# Editing an antibody against RecX

The target is regulatory protein RecX, or possibly one domain of it, from an unclassified Chloroflexota bacterium. The site spans helices and adjoining loops, mixing hydrophobic side chains with charged ones, mostly lysine and arginine.

Target sequence: MQENSEGLLDNDETILVMVHKRIRKRAGYDLDSEDITRALGELGYPLTEDEVLEGLGHLKREGYIRAFEDTDETVRRNPRIVRYWGLEITPEGAMKAIDLMNQFRYGA

Starting antibody Fv: VH: EVKLVESEGGLVQPGSSMKFSCTASGFTFNNYLMAWVRQVPGKGLEWVANIWQDGSRIDYLDSLKSRFIISRDNAKNILYLQMSSLKSEDTATYYCARLSFLLDDFYWGQGTTLTVSS VL: DIVMTQSQKFMSTSVGDRVSVTCKASQNIEDYLAWYQQKPGQSPKALIYSADDRASGVPDRFTGSGSGTDFTLTINNVQSEDLAYFCQQISASGMTFGGGTKLEIK

Computed backbone of the complex, before any changes:
């Protein structure tokens, strides 16, 4: 597992690039964390749903994406996020994804 | 600079075995799916096999899976193709290929030529 | 298995022309398609990934388009070399190539 100098983990980097690729190609679609998990598995970078949720949380906190959250309604304090939906990428997130794709394609 | 360098090719007789290696440099080898692709002279490209980053999953062209074995050594940054029971139809240039992040395209090696002839 | 078809094997053209190379998939592959250029005696080089994204260093005279089953590589301002162009469907479960299209430049 590789951490980069900007605080992103390898999972966060992979997830951000996948969000960028899916949003860029899918006008009008509502993209969610389950879509990201499935697409990663189909493209050779499988992560668990929990790993995807954790990474999306990191990316949202860092300002790279926006998303709505579904929480576990059976937990009244500190409810756990069980799904992100309405995924959008910020300009900062899109720039980071492009930089990562170049790094991975040419030398990372 | 990304580099993929295949081992020297050769001329072998039908029924022989041969092993190609591909030495990778300029990138973090174990982050990438790797593949072998071949091209018969004057003809198109044919996928041979691919292997996941940790070697845990391997896929072959169905017609080759009984005779060809792909493997990787992540400590040495080397991709291998072991070929057995070679036939004249296996005559081709064999390319080591690195799949781009999330399988968008290949980065190709220089190629190495196998000739299977009596 | 997904079959990739490039129906034109050869195309005659002239330097400076605009040409379109087509590729058809036997089933929907969304945008998981790459285009390659191959010069005689050399390995393929990536031109386009994800159907319409140019690879780094590829001039903007190369444009990819299409999704689903029908894909096009458009080459503006054709240069003076004989070159072959291949499409490729890419997925972790299988990878297939079109038969290629060779440009013959006058």
């Amino acid at each position: 597992m590789q951490e980069n100098s900007e605080g992103l983990l390898d999972n966060d980097e992979t997830i951000l690039v996948m969000v960028h690729k899916r949003i860029r190609k899918r006008a009008g679609y509502d993209l969610d964390s389950e879509d990201i998990t499935r697409a990663l598995g189909e493209l050779g970078y499988p992560l668990t749903e929990d790993e995807v949720l954790e990474g999306l949380g990191h990316l949202k906190r860092e300002g790279y994406i926006r998303a709505f959250e579904d929480t576990d309604e059976t937990v009244r304090r500190n409810p756990r996020i069980v799904r992100y939906w309405g995924l959008e990428i910020t300009p900062e997130g899109a720039m980071k994804a492009i930089d990562l794709m170049n790094q991975f394609r040419y030398g990372a | 600079e990304v580099k993929l360098v295949e081992s020297e090719g050769g001329l072998v007789q039908p029924g022989s075995s041969m092993k190609f290696s591909c030495t990778a440099s300029g990138f973090t080898f174990n982050n990438y799916l790797m593949a072998w692709v071949r091209q018969v002279p004057g003809k198109g490209l044919e996928w041979v096999a691919n292997i996941w980053q940790d070697g845990s999953r391997i896929d072959y062209l169905d017609s080759l899976k009984s005779r060809f074995i792909i493997s990787r050594d992540n400590a040495k940054n080397i991709l291998y193709l072991q070929m057995s029971s070679l036939k004249s139809e296996d005559t081709a240039t064999y390319y080591c290929a690195r799949l781009s992040f999330l399988l968008d395209d290949f980065y190709w090696g220089q190629g190495t030529t196998l000739t299977v002839s009596s | 298995d997904i079959v990739m078809t490039q129906s034109q094997k050869f195309m005659s053209t002239s330097v400076g022309d605009r040409v379109s190379v087509t590729c058809k998939a036997s089933q929907n592959i969304e945008d998981y398609l790459a285009w390659y250029q191959q010069k005689p005696g050399q390995s393929p080089k990536a031109l386009i990934y994800s159907a319409d994204d140019r690879a780094s260093g590829v001039p903007d005279r190369f444009t990819g388009s299409g999704s689903g089953t029908d894909f096009t590589l458009t080459i503006n301002n054709v240069q003076s070399e004989d070159l072959a162009y291949f499409c490729q469907q890419i997925s972790a479960s299988g990878m297939t190539f079109g038969g290629g299209t060779k440009l013959e430049i006058k």

Numbering runs sequentially along each chain, not by an antibody convention. All structures and changes in binding here are computed, not measured. Each candidate is made from and compared with the reference, the best design so far.

## Heavy-chain D104->V

Heavy-chain D104, in CDR-H3, forms salt bridges with target K21 and R105. True or false: valine here strengthens binding.

Prediction: False; binding is essentially unchanged, and the starting design remains the reference. Valine makes no lasting contact, suggesting that the salt bridges bring little net benefit in this setting.

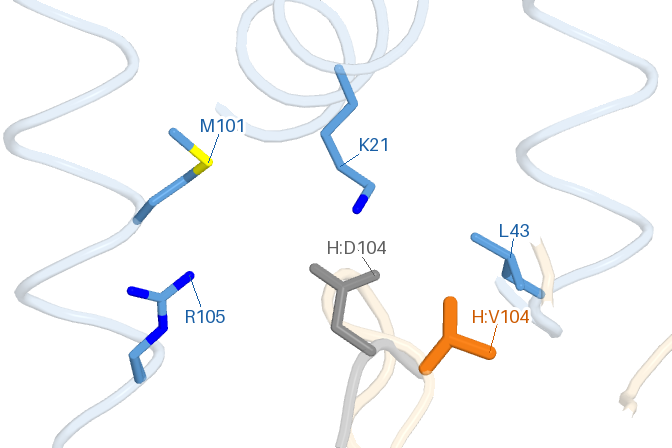
Heavy-chain D104->V is shown with the old side chain gray, the new one orange, and target K21 and R105 blue. Dashes in these pictures mark polar contacts in a single prediction; only those that persist from model to model count as bonds in the text.

## Light-chain Y32->H

Light-chain Y32, in CDR-L1, rests against target L43. How does histidine alter the interaction?

Prediction: It leaves the interaction about the same, and the edit is not kept. Histidine only grazes target E42 and L43, while heavy-chain Y32 and R98 lose hydrogen bonds to the target backbone. These contacts appear dispensable here.

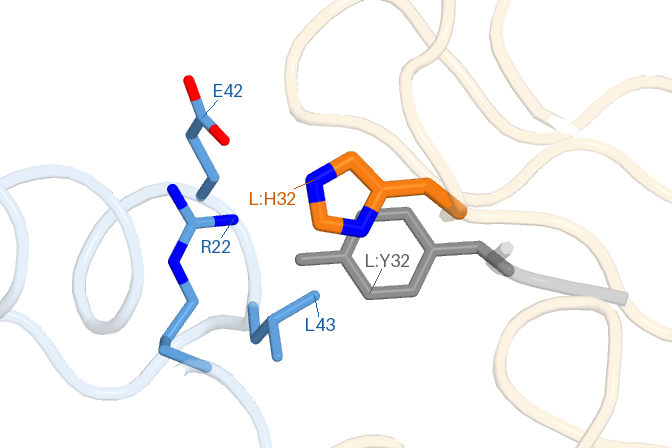
Light-chain Y32->H is shown with target R22, E42 and L43.

## Heavy-chain L103->P

Heavy-chain L103, in CDR-H3, also lies against target L43. Does proline raise binding?

Prediction: It doesn't; it lowers it, and the reference stands. The antibody cannot be placed reliably. Proline restricts the backbone and lacks an amide hydrogen, so it may distort the loop.

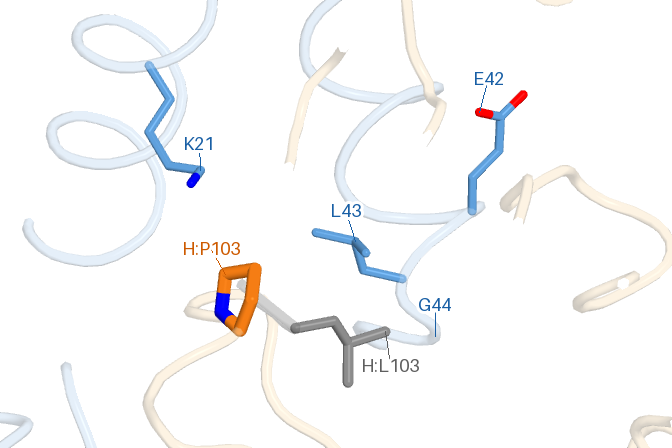
Heavy-chain L103->P is shown with target K21, E42, L43 and G44.

## Heavy-chain F27->V/D105->E and light-chain D52->T

Heavy-chain F27 (CDR-H1) brushes target G107. Salt bridges join heavy-chain D105 (CDR-H3) to target R105, and light-chain D52 (CDR-L2) to target K25. Would these edits make binding worse or better?

Prediction: Better, and this candidate becomes the reference. Valine has no steady partner, glutamate keeps the bridge and adds packing against target R105, and threonine hydrogen-bonds to target K25. The antibody shifts, bringing heavy-chain L103 against target R105 and heavy-chain N31 to the backbone of target F104, though some other polar contacts disappear. The new seating may explain the gain, but no single edit can be credited.

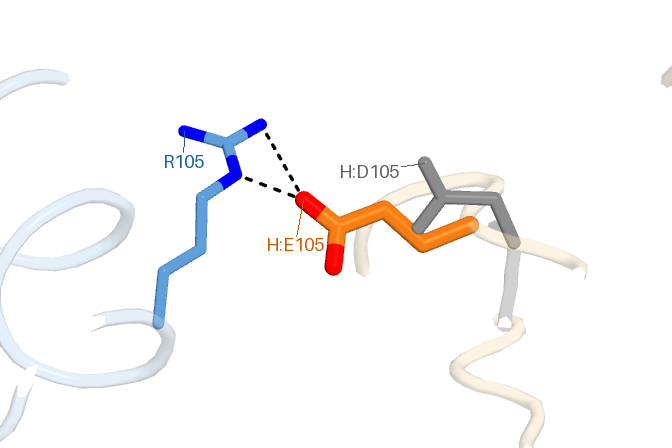
Heavy-chain D105->E is shown with target R105.

## Heavy-chain G55->S/R98->Q and light-chain D53->E/G94->S

Light-chain D53 (CDR-L2) pairs with target K25. The other positions, in CDR-H2, CDR-H3 and CDR-L3, have no stable target contact. Would these edits hurt binding?

Prediction: No, they should help, and all carry forward into the reference. Glutamate only skims target R24 and K25, and the other new residues remain unengaged. Elsewhere, heavy-chain V27 meets target R105 and heavy-chain S100 meets target F104. Contacts at the edited positions do not explain the gain, which may be indirect.

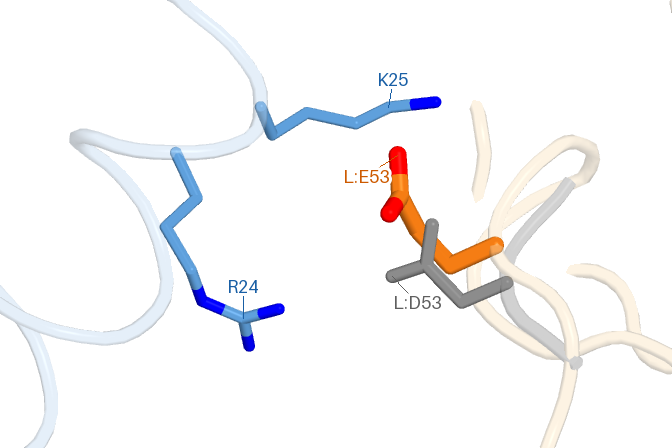
Light-chain D53->E is shown with target R24 and K25.

## Heavy-chain E105->D and light-chain D31->Y/A92->G

Heavy-chain E105 pairs with target R105, and light-chain D31 (CDR-L1) with target R22 and K25. Light-chain A92 (CDR-L3) touches target L43 and shares a backbone hydrogen bond with target E42. True or false: these edits strengthen binding.

Prediction: False; binding gets far weaker, and the reference stays. Aspartate keeps the bridge to target R105, but tyrosine replaces charge pairing with packing and a hydrogen bond, and glycine loses the backbone bond. Lost charge or a looser CDR-L3 could be responsible.

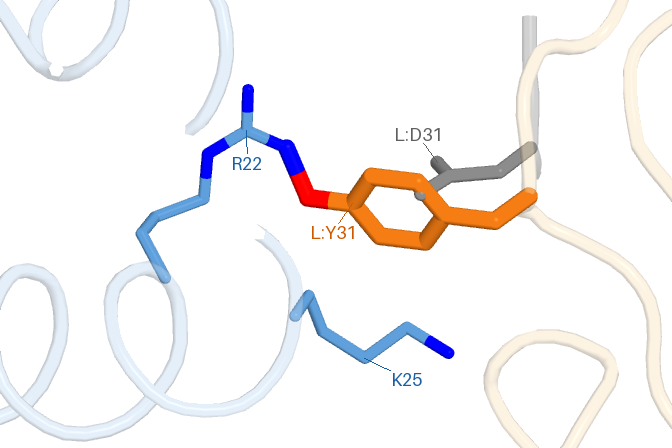
Light-chain D31->Y is shown with target R22 and K25.

## Heavy-chain V27->D/D104->E and light-chain E30->Y/S50->D

Heavy-chain V27 leans on target R105, and heavy-chain D104 pairs with target K21. Light-chain E30 (CDR-L1) pairs with target R38, and light-chain S50 (CDR-L2) contacts target K25. How do these edits alter the interaction?

Prediction: It is greatly diminished, so none is kept. Heavy-chain E104 and light-chain D50 form salt bridges with target K21, but heavy-chain D27 leaves target R105, and tyrosine merely rests on target R38. Extra charge pairing at the lysine apparently cannot offset the losses.

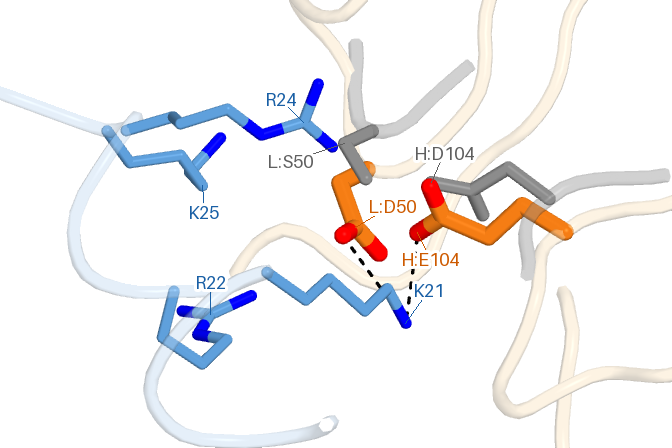
Light-chain S50->D and heavy-chain D104->E are shown with target K21 and K25.

## Heavy-chain T28->P/L102->W and light-chain Y32->N/I90->Y

Heavy-chain T28 (CDR-H1) hydrogen-bonds to the backbone of target R105, and heavy-chain L102 (CDR-H3) nestles among target V17, M18 and Y45. Light-chain Y32 covers target E42 and L43, and light-chain I90 (CDR-L3) grazes the latter. Do these edits raise binding?

Prediction: They don't; they lower it sharply, and the reference holds. No dependable arrangement emerges. Proline cannot donate threonine's hydrogen bonds, and tryptophan may crowd the hydrophobic patch, but neither explanation is tested alone.

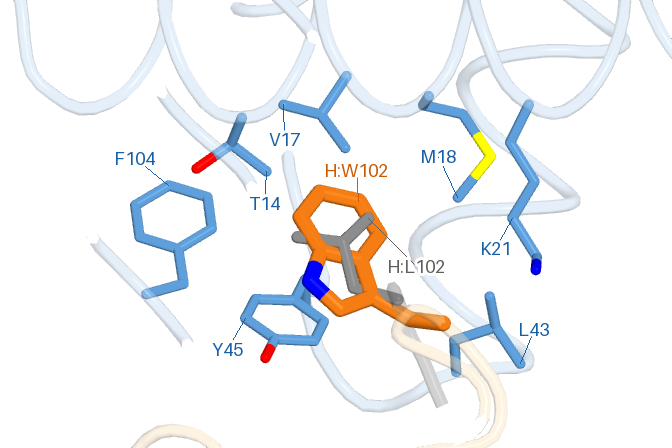
Heavy-chain L102->W is shown with target V17, M18 and Y45.

## Heavy-chain L103->E/E105->S and light-chain S91->I

Heavy-chain L103 sits against target M101, F104 and R105, with heavy-chain E105 pairing with that arginine. Light-chain S91 (CDR-L3) hydrogen-bonds to target E42. Would this candidate bind worse or better?

Prediction: Far worse, and it is set aside. Its placement is too uncertain to assign contacts. Plausible causes are a charge against hydrophobic side chains and the removal of polar partners for target R105 and E42.

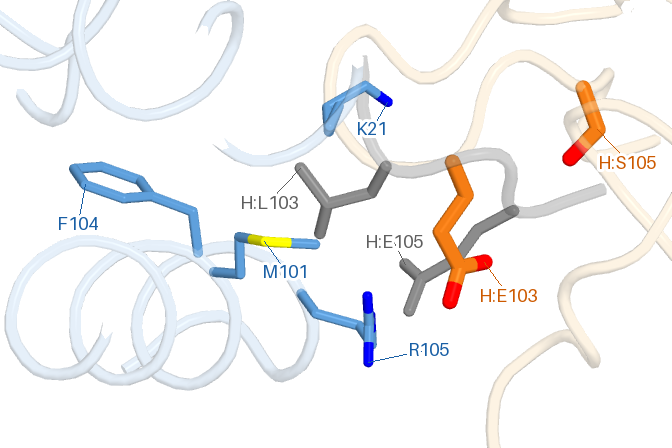
Heavy-chain L103->E/E105->S is shown with target M101, F104 and R105.

## Heavy-chain E105->D

Heavy-chain E105 lies along target R105 and forms a salt bridge with it. Would shortening it to aspartate hurt binding?

Prediction: No, it should help, and this becomes the reference. The bridge survives without the packing, and heavy-chain V27 gains contact with target Y106. The shorter acid may let neighbouring loops settle better. This result also suggests that the light-chain edits caused the earlier loss when D31->Y/A92->G accompanied it.

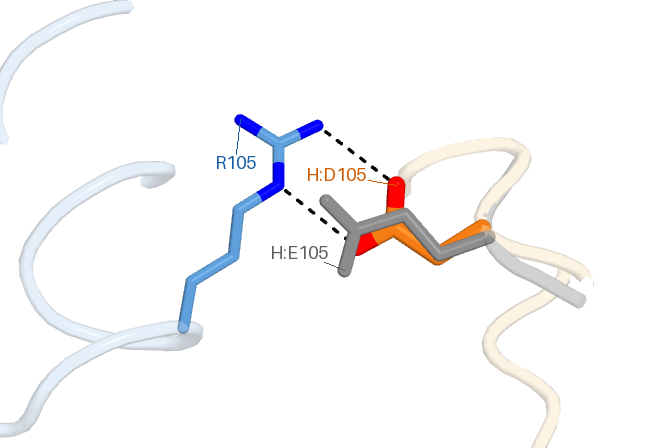
Heavy-chain E105->D is shown with target R105.

## Heavy-chain D54->Y/L103->V/D105->G

Heavy-chain D54 (CDR-H2) has no regular target partner. Heavy-chain L103 contacts target M101, F104 and R105, and heavy-chain D105 pairs with that arginine. True or false: these edits strengthen binding.

Prediction: False; binding gets much weaker, and the reference is retained. Without a trustworthy model of the complex, the cause is uncertain. Valine has less reach than leucine, and glycine removes the acid, so the hold around target R105 may suffer.

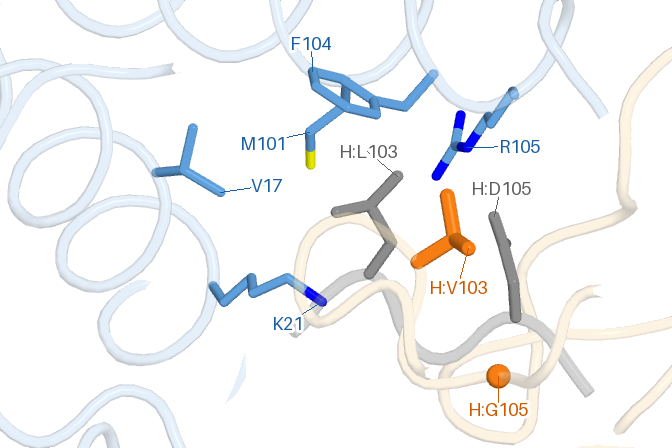
Heavy-chain L103->V/D105->G is shown with target M101, F104 and R105.

## Heavy-chain W52->I/S56->N/L102->F

In CDR-H2, heavy-chain W52 brushes target G44, while heavy-chain S56 is unengaged. Heavy-chain L102 contacts target V17, M18 and Y45. How do these edits alter the interaction?

Prediction: It is diminished, and the edits are dropped. Neither new CDR-H2 residue holds the target. Phenylalanine keeps leucine's partners and adds target T14 and L40, but heavy-chain Y32 and S100 lose their packing against target F104, and heavy-chain V27 leaves target R105. Filling one patch more fully may disturb its neighbour.

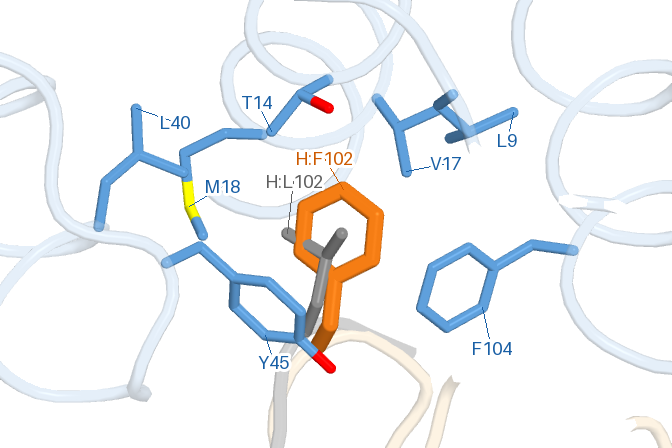
Heavy-chain L102->F is shown with target T14, V17, M18, L40 and Y45.

## Heavy-chain S100->L/L103->A and light-chain Y32->W

Heavy-chain S100 (CDR-H3) touches target F104, heavy-chain L103 spans target M101, F104 and R105, and light-chain Y32 covers target E42 and L43. Do these edits raise binding?

Prediction: They don't; they lower it greatly, leaving the reference in place. The new leucine reaches target R105 and Y106, and tryptophan adds target A39, but alanine makes only glancing contact. The antibody shifts, and heavy-chain V27 and T28 lose contacts with target R105. The added bulk seemingly cannot replace the previous fit.

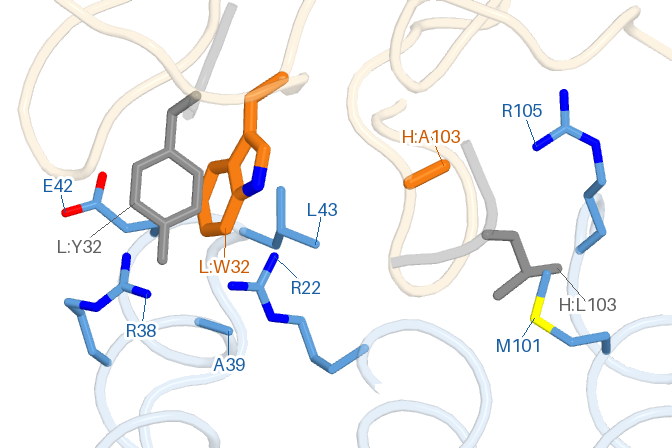
Light-chain Y32->W and heavy-chain L103->A are shown with target A39, E42, L43 and R105.

## Heavy-chain Y32->G/Y107->M and light-chain S50->N/E53->D

Heavy-chain Y32 (CDR-H1) rests on target F104, and heavy-chain Y107 (CDR-H3) grazes target R105. Light-chain S50 brushes target K21, and light-chain E53 lies against target K25. Would these edits make binding worse or better?

Prediction: Much worse, so the reference stays. Aspartate pairs with target R24 and K25, and asparagine's backbone bonds to that lysine. However, glycine loses target F104, methionine is unengaged, and the antibody moves, breaking the bonds from heavy-chain T28 to target R105. The CDR-H1 losses probably outweigh the new salt bridges.

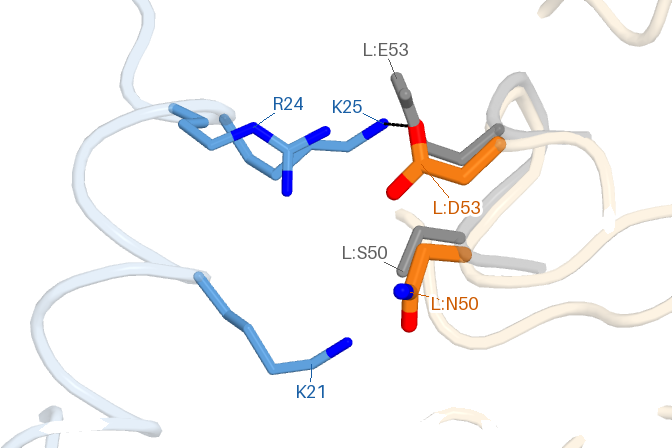
Light-chain S50->N/E53->D is shown with target K21, R24 and K25, the old binder overlaid on the new pose.

## Heavy-chain Y32->W/F101->D and light-chain D31->Y/S91->I

Heavy-chain Y32 contacts target F104. Heavy-chain F101 (CDR-H3) touches target L43 and bonds through its backbone to target K21. Light-chain D31 pairs with target R22, and light-chain S91 hydrogen-bonds to target E42. Would these edits hurt binding?

Prediction: Yes, badly, and none is kept. Tryptophan lies on target R105 instead, and aspartate adds a salt bridge to target K21. Tyrosine trades the bridge to target R22 for a hydrogen bond and packing, while isoleucine merely touches target E42. Heavy-chain V27 and T28 also lose contacts, so the damage may be spread across both chains.

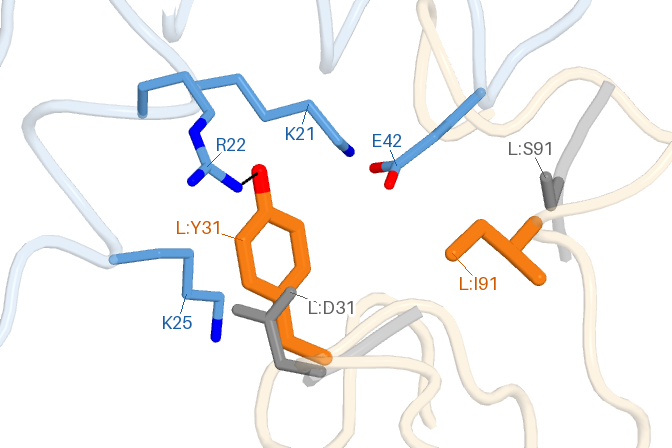
Light-chain D31->Y/S91->I is shown with target R22, K25 and E42, the old binder overlaid on the new pose.

## What this target wants

The best design is the candidate made by heavy-chain E105->D alone: VH: EVKLVESEGGLVQPGSSMKFSCTASGVTFNNYLMAWVRQVPGKGLEWVANIWQDSSRIDYLDSLKSRFIISRDNAKNILYLQMSSLKSEDTATYYCAQLSFLLDDFYWGQGTTLTVSS VL: DIVMTQSQKFMSTSVGDRVSVTCKASQNIEDYLAWYQQKPGQSPKALIYSATERASGVPDRFTGSGSGTDFTLTINNVQSEDLAYFCQQISASSMTFGGGTKLEIK

It carries heavy-chain F27->V/G55->S/R98->Q and light-chain D52->T/D53->E/G94->S, with heavy-chain D105 restored. It is predicted to bind far better than the start, with moderate confidence in the modelled interface.

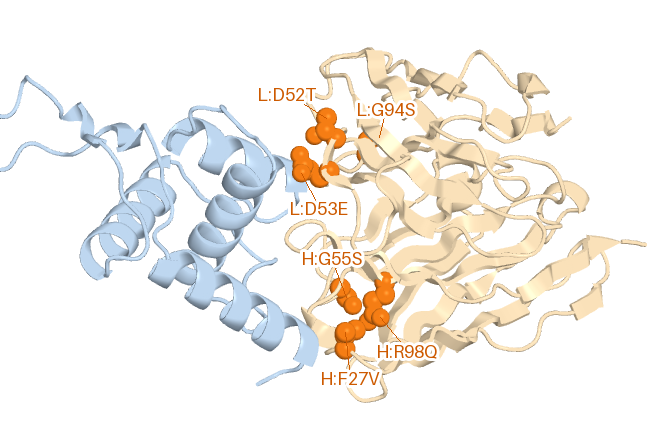
The final complex shows the target pale blue, the binder pale orange, and side chains that differ from the start as orange spheres.

The predictions favor a close fit around target F104 and R105: packing from heavy-chain V27, Y32, S100 and L103, hydrogen bonds from heavy-chain T28 and N31 to the target backbone, and aspartate over glutamate at heavy-chain 105 in this setting. Leucine at heavy-chain 102 appears to suit target V17, M18 and Y45, while heavy-chain F101 and light-chain Y32 cover target L43.

They also favor keeping the acids of light-chain E30 and D31 opposite target R38 and R22, and small light-chain S91 and A92 hydrogen-bonded to target E42.

They disfavor proline at heavy-chain 103. Candidates that shrink or charge that residue, enlarge heavy-chain L102, or remove the acidic partners of target R22, R38 or R105 also fare worse, though always alongside other edits. An added salt bridge or larger ring is not expected to pay off if it costs the fit around target F104 and R105.